Redesigning a nanobody against an endonuclease domain-containing protein

The starting design is a nanobody that rests all three CDR loops, and a little of its framework, on a mostly helical face of its target, an endonuclease domain-containing protein.

Target sequence: MTDLDLSLLSGRNRRIPEILLQRARELRLRQTTAECILWECLRSRRLHGFKFRRQHNIGRFIADFYCHEAKLVIELDGLVHKRQPEKDAERDAWMQACGLKVLRFENRRVFDDIEEVLEDIGRCLPG

Starting nanobody: QVQLVESGGGLVQPGGSLRLSCVASGFTSSPPLSNWFRQAPGKEREFVAGVILGEGLPYYADSVKGRFTVSRDDAKNTVYLQMNSLKPEDTGVYYCKRLEGLLIPRLWGQGTQVTVSS

Modelled complex:
Amino acid sequence: MTDLDLSLLSGRNRRIPEILLQRARELRLRQTTAECILWECLRSRRLHGFKFRRQHNIGRFIADFYCHEAKLVIELDGLVHKRQPEKDAERDAWMQACGLKVLRFENRRVFDDIEEVLEDIGRCLPG
Amino acid sequence: QVQLVESGGGLVQPGGSLRLSCVASGFTSSPPLSNWFRQAPGKEREFVAGVILGEGLPYYADSVKGRFTVSRDDAKNTVYLQMNSLKPEDTGVYYCKRLEGLLIPRLWGQGTQVTVSS
């Protein structure tokens, strides 16, 4: 909501909705691309031989990435809309009660610092 | 032994174009990513553009989007960075990096100098 000036949404200029749609599309593409980058680095046991799964069901939630052997959930934070803190906290508490570790990364780190992201994930793997 | 050789840099005027090449050799497996970084004197390296090598999906820093294009020639094991509409702030040493042997930062080449100046 605070990412866009709501005065531009007054509805008197039909091009304003197209600008908002284009920005939303761009933000979604950036999040999807970040997920693809990280998946390409994790798939096929590329990170220290551990098996990661993408879009994995854990109870009623879907994890962006999951490694069962490490009980590790990885989440990439989207930028289109802020997650609701209450739902995030409920999700995290439930996962922790199940013995899961949760790592969260901003999408920008996947582009800017992918090797550091992989290093952080590696520190959470057994062994 | 893995080697990455950047080439194609030079001196150009603002608004000009250059095409950089990154030739790789010695890889024993297919690395997942090929990224371009740049470094201006006295500044840290910054991400410029990259490609997921298996899928061919390119991605770009906001500062170069629409002006730079990543492409590749798998037969030559080469990744290209086409730089159009160059600006003085694009000046720096450009490095390619392939994500081989994770957590090994020394897989940087010598880089190729790009200077955008009148």

Residues are numbered sequentially along each chain, not by an antibody scheme. The binder's Leu33, Phe47, Ile52 and Tyr59 cover a hydrophobic target patch that includes Ile37, Cys41, Phe111 and Ile114, while its Lys97 forms a salt bridge with target Glu115. Every structure and every effect of a change described here is a computer prediction, not a measurement.

1. Binder Pro32 touches target Glu40, Cys41 and Arg46, and binder Tyr59 lies against target Thr33, Ile37 and Phe111. Would P32K with Y59W hurt binding? Yes, it is predicted to hurt badly, so the starting design stays. The variant cannot be placed reliably on the target. A lysine near the positive Arg46 may be unwelcome, but the two changes cannot be separated here.

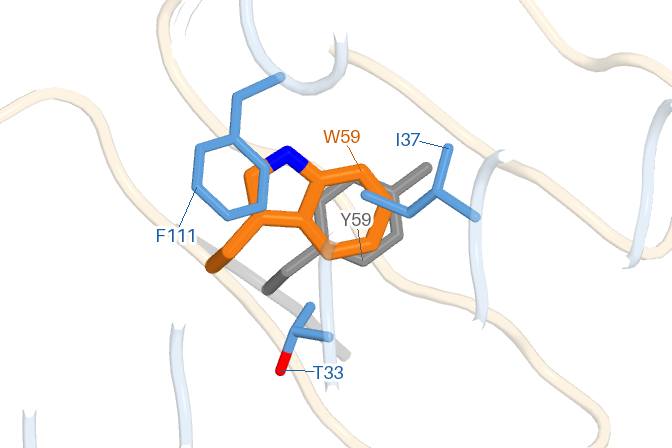
Y59W beside target Thr33, Ile37 and Phe111, with the old side chain gray, the new one orange and target residues blue. These views use one predicted model apiece and draw its polar contacts as dashes; the description keeps to bonds found in a majority of the models.

2. Binder Gly54 has no steady contact, while Pro32 still meets target Glu40, Cys41 and Arg46. How is binding affected by P32L with G54R? Positively, in the prediction, and this becomes the best design so far. Leu32 keeps only the Arg46 contact, and Arg54 forms a salt bridge with Glu40 despite lying against the target's like-charged Arg43. Binder Phe37 also reaches target Asp112. The new charge pair is a plausible reason, though the leucine may contribute.

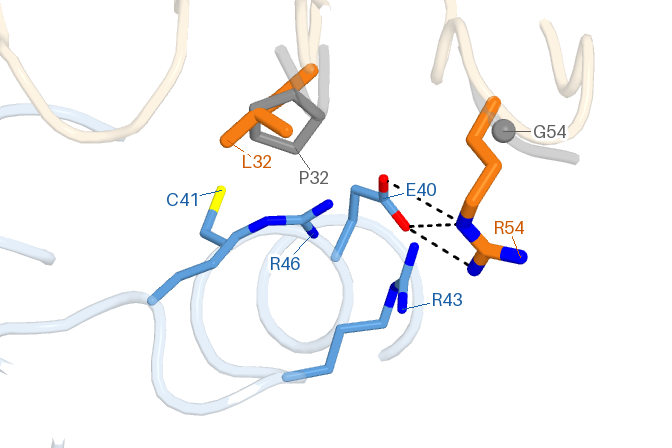
P32L and G54R with target Glu40, Cys41, Arg43 and Arg46.

3. Binder Leu33 nestles against target Ile37, Cys41 and Ile114, and Tyr59 against Thr33, Ile37 and Phe111. Does L33N with Y59R raise, lower or preserve binding? It lowers predicted binding sharply, and both changes are dropped. No dependable bound arrangement emerges, probably because polar and charged side chains give up water without compensation on a hydrophobic surface.

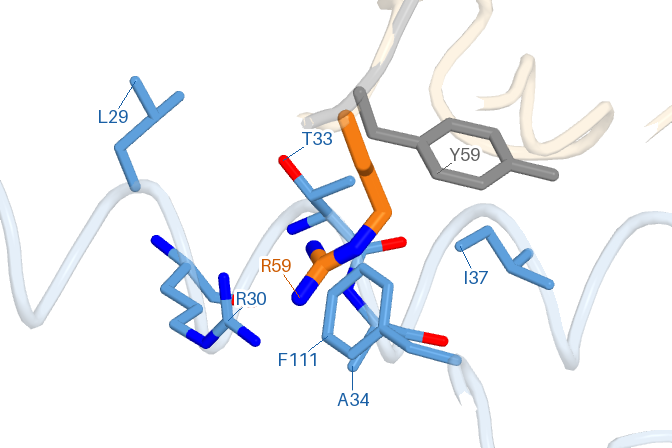
Y59R overlaid on the earlier design's pose, with target Leu29, Arg30, Thr33, Ala34, Ile37 and Phe111.

4. Binder Glu55 sits near the target's similarly charged Glu40, and binder Leu102 now touches target Arg46 and Leu47. Is the design with E55T and L102D predicted to be the better binder? Yes, and it becomes the best design so far. Neither new residue holds a steady contact, but binder Leu32 reaches Glu40 and binder Leu103 settles on target Cys41 and Arg46. A salt bridge from binder Arg106 to target Glu119 is lost. Relief of charge repulsion, repacking of CDR3, or both could explain the gain.

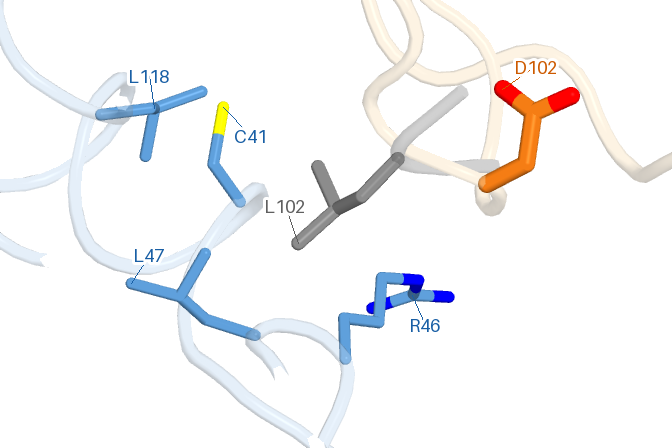
L102D with target Cys41, Arg46, Leu47 and Leu118.

5. Binder Tyr59 covers target Thr33, Ile37 and Phe111, and binder Pro105 touches target Glu115. Would Y59P with P105Y strengthen the grip? No, the modelled grip is far weaker, and the pair is discarded. Pro59 misses Phe111, Tyr105 finds no steady partner, and binder Leu33 loses target Cys41 and Ile114. New contacts elsewhere, including a backbone hydrogen bond between binder Phe47 and target Asp112, apparently cannot make up for the thinner hydrophobic packing.

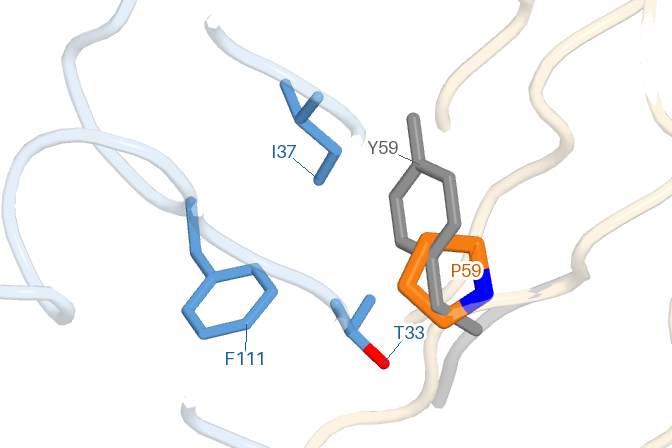
Y59P with target Thr33, Ile37 and Phe111.

6. Binder Gly101 only grazes target Arg46, as binder Arg106 does target Glu115. Would G101E with R106A hurt how the binder sticks? No, no real effect is expected, and the best design so far stands. Glu101 still only brushes Arg46. Ala106 gains a backbone hydrogen bond to Glu115 and binder Leu103 reaches target Leu118, without evident benefit.

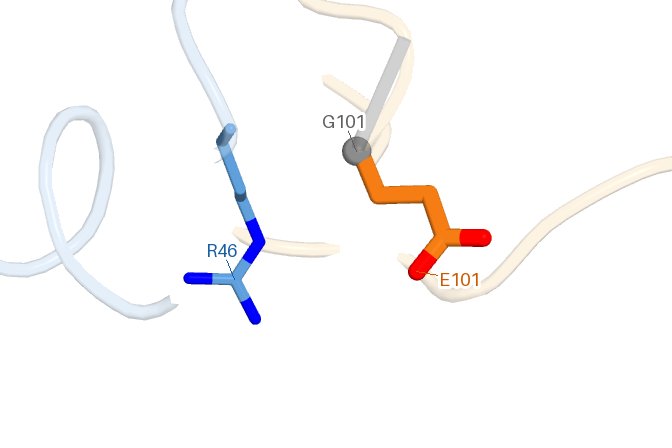
G101E with target Arg46.

7. Binder Leu32 rests on target Glu40 and Arg46, and Tyr59 on Thr33, Ile37 and Phe111. How does binding respond to L32F with Y59F? Negatively, according to the model, so neither is kept. Phe59 retains the tyrosine's partners. Phe32 adds target Cys41, while binder Leu33 and Leu103 both lose it, and Leu103 also leaves Arg46. Although salt bridges form elsewhere, the larger residue at 32 may crowd its neighbours, or the missing hydroxyl at 59 may matter.

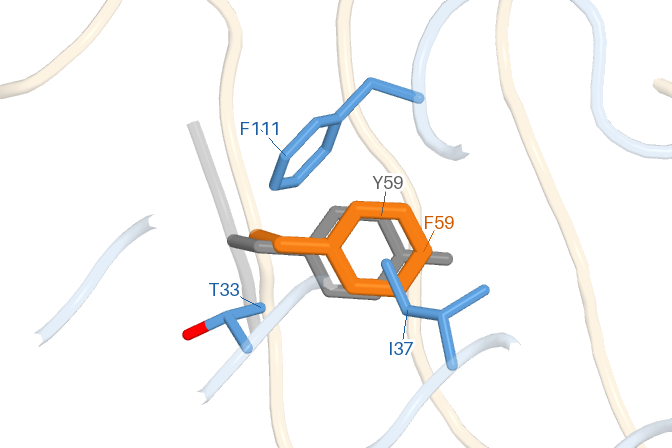
Y59F with target Thr33, Ile37 and Phe111.

8. Binder Pro58 has no lasting contact, and Gly101 skims target Arg46. Does P58L with G101E raise, lower or preserve binding? It preserves predicted binding, and the changes are not carried forward. Leu58 stays off the target and Glu101 forms no salt bridge, suggesting that an opposite charge does little when it is merely nearby.

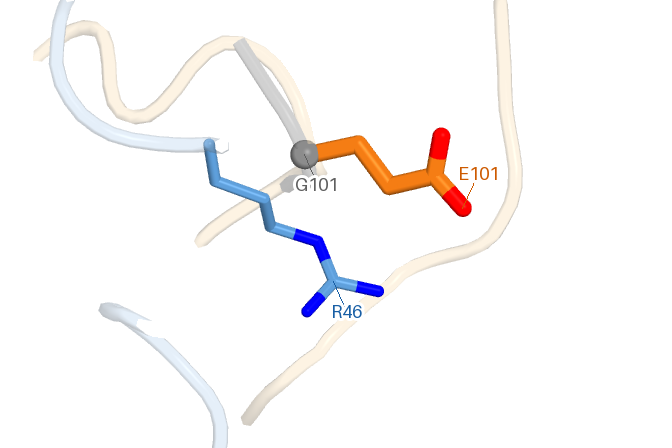
G101E shown beside target Arg46.

9. Binder Leu57 touches target Cys36, and Tyr59 meets Thr33, Ile37 and Phe111. Is the design with L57K and Y59M predicted to bind better? No, it is predicted worse and is set aside. Lys57 shifts to Thr33, Met59 keeps the tyrosine's partners, and binder Leu33 loses target Cys41. Uncovering Cys36 may be costly, or a flexible methionine may fit less snugly than a ring.

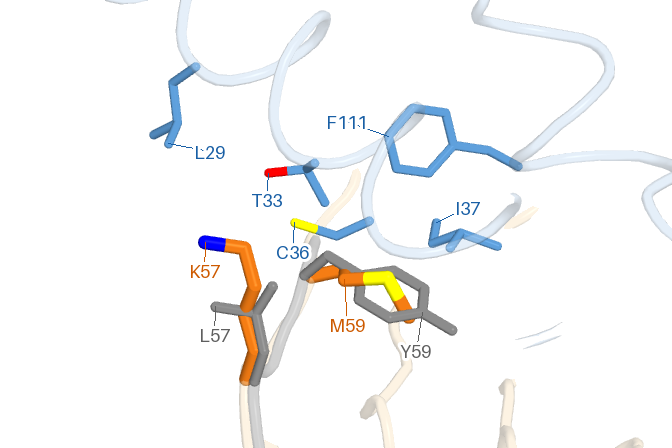
L57K and Y59M with target Leu29, Thr33, Cys36, Ile37 and Phe111.

10. Binder Ser29 and Ser30, in CDR1, make no steady contact. Would S29G with S30G tighten the hold on the target? No, computed binding stays roughly where it was, and the serines remain. The glycines do not engage the target either, so these side chains seem to matter little.

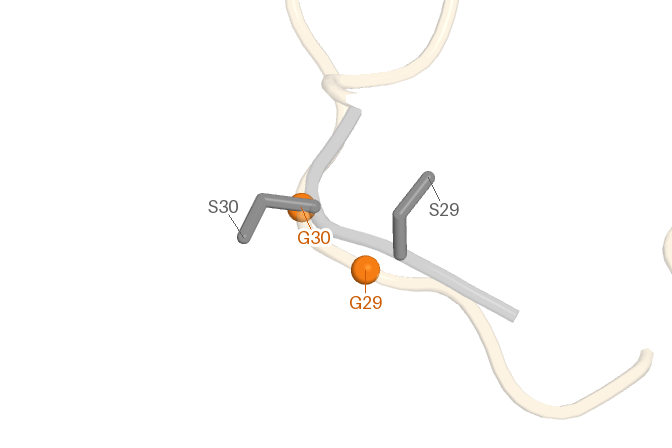
S29G and S30G, with no target residue near enough to draw.

11. Binder Leu32 contacts target Glu40 and Arg46, and binder Ile52 sits on target Cys36, Ile37 and Glu40. Would L32K with I52T hurt binding? Yes, the predicted loss is large, and both are rejected. The nanobody docks differently, with Lys32 just brushing target Phe111 and Asp112 and Thr52 lacking a steady partner. A smaller, more polar residue at 52, or a positive charge near Arg46, may undo the earlier fit.

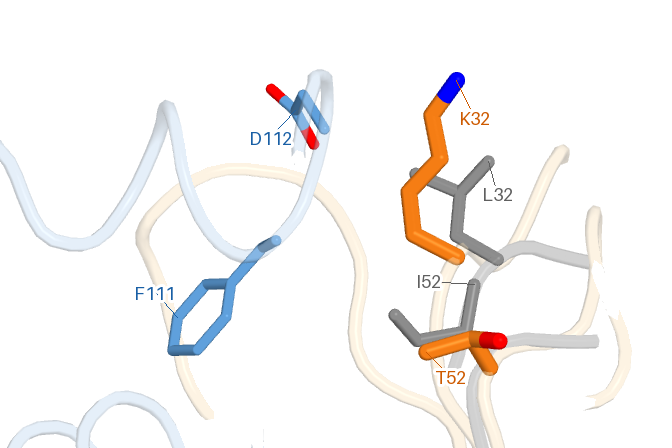
L32K and I52T with target Phe111 and Asp112, the old binder overlaid on the new pose.

12. Binder Leu33 meets target Ile37, Cys41 and Ile114, and Tyr59 meets Thr33, Ile37 and Phe111. How is binding affected by L33M with Y59W? Hardly at all in the prediction, so the best design so far is unchanged. Met33 trades Ile114 for target Glu40. Trp59 gives up Thr33 but hydrogen-bonds to the backbone of Phe111, and binder Asp62 pairs with target Arg30. Both replacements are large and mostly hydrophobic, which probably keeps the patch covered.

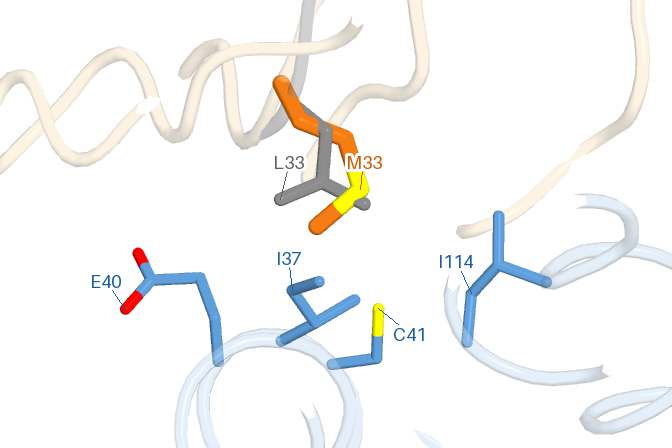
L33M with target Ile37, Glu40, Cys41 and Ile114.

13. Binder Leu32 lies on target Glu40 and Arg46, while binder Leu99 now only skirts target Cys41, Glu115 and Leu118. Does L32I with L99D raise, lower or preserve binding? It greatly lowers modelled binding, and neither change stays. The nanobody moves, putting Ile32 on target Asp112 and Asp99 in a salt bridge with target Arg30. An acid may be poorly tolerated between hydrophobic residues and Glu115, though isoleucine's different branching could also contribute.

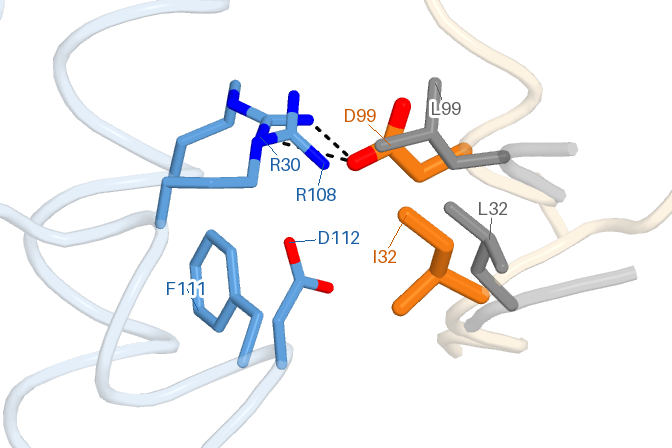
L32I and L99D with target Arg30, Arg108, Phe111 and Asp112, the old binder overlaid on the new pose.

14. Binder Leu53 has no steady partner, and Pro105 touches target Glu115. Is the design with L53V and P105T the better binder? No, it is predicted comparable and is not adopted. Neither new residue holds the target. Binder Arg106 gains contact with Glu115 and a salt bridge to target Glu119, perhaps offsetting packing lost by binder Leu32 and Leu33.

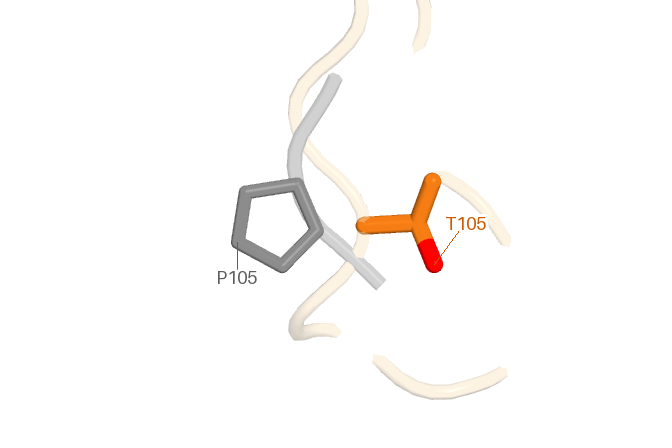
P105T with the old binder overlaid on the new pose and no target residue near enough to draw.

15. Binder Arg54 pairs with target Glu40 beside Arg43, and Tyr59 rests on Thr33, Ile37 and Phe111. Would R54D with Y59W strengthen the grip? No, the predicted grip weakens greatly, and the pair is dropped. Asp54 forms a salt bridge with Arg43 but faces the negative Glu40, and binder Leu33 loses target Ile37 and Cys41. Trp59 makes the same contacts as in design 12, where it is tolerated, so the charge reversal is the likelier cause, although it is not tested alone.

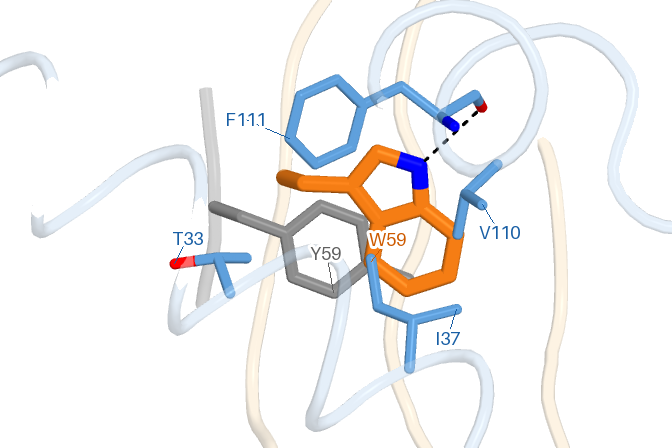
Y59W with target Thr33, Ile37, Val110 and Phe111.

The best design overall is design 4, which carries P32L, G54R, E55T and L102D. It is predicted to bind far better than the start, with a confidently modelled interface.

Final nanobody: QVQLVESGGGLVQPGGSLRLSCVASGFTSSPLLSNWFRQAPGKEREFVAGVILRTGLPYYADSVKGRFTVSRDDAKNTVYLQMNSLKPEDTGVYYCKRLEGDLIPRLWGQGTQVTVSS

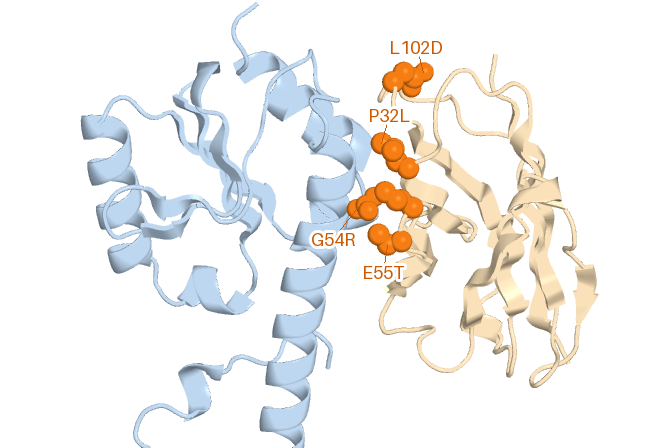
The final complex, with the target pale blue, the binder pale orange and side chains that differ from the start as orange spheres.

The predictions favor a binder that covers the target's Cys36, Ile37, Cys41, Phe111 and Ile114 with hydrophobic side chains, here Leu33, Phe47, Ile52, Leu57 and Tyr59. At 59, an aromatic ring with a hydrogen-bond donor appears to suit best. Around this core, they favor binder leucines at 32 and 103 against target Arg46, arginine at 54 and a neutral residue at 55 near target Glu40, with binder Lys97 still paired to target Glu115. They disfavor designs with lysine at 32, acids at 54 or 99, or polar replacements at 33, 52 and 57. Because the changes come in pairs, each of these single-position preferences remains an inference.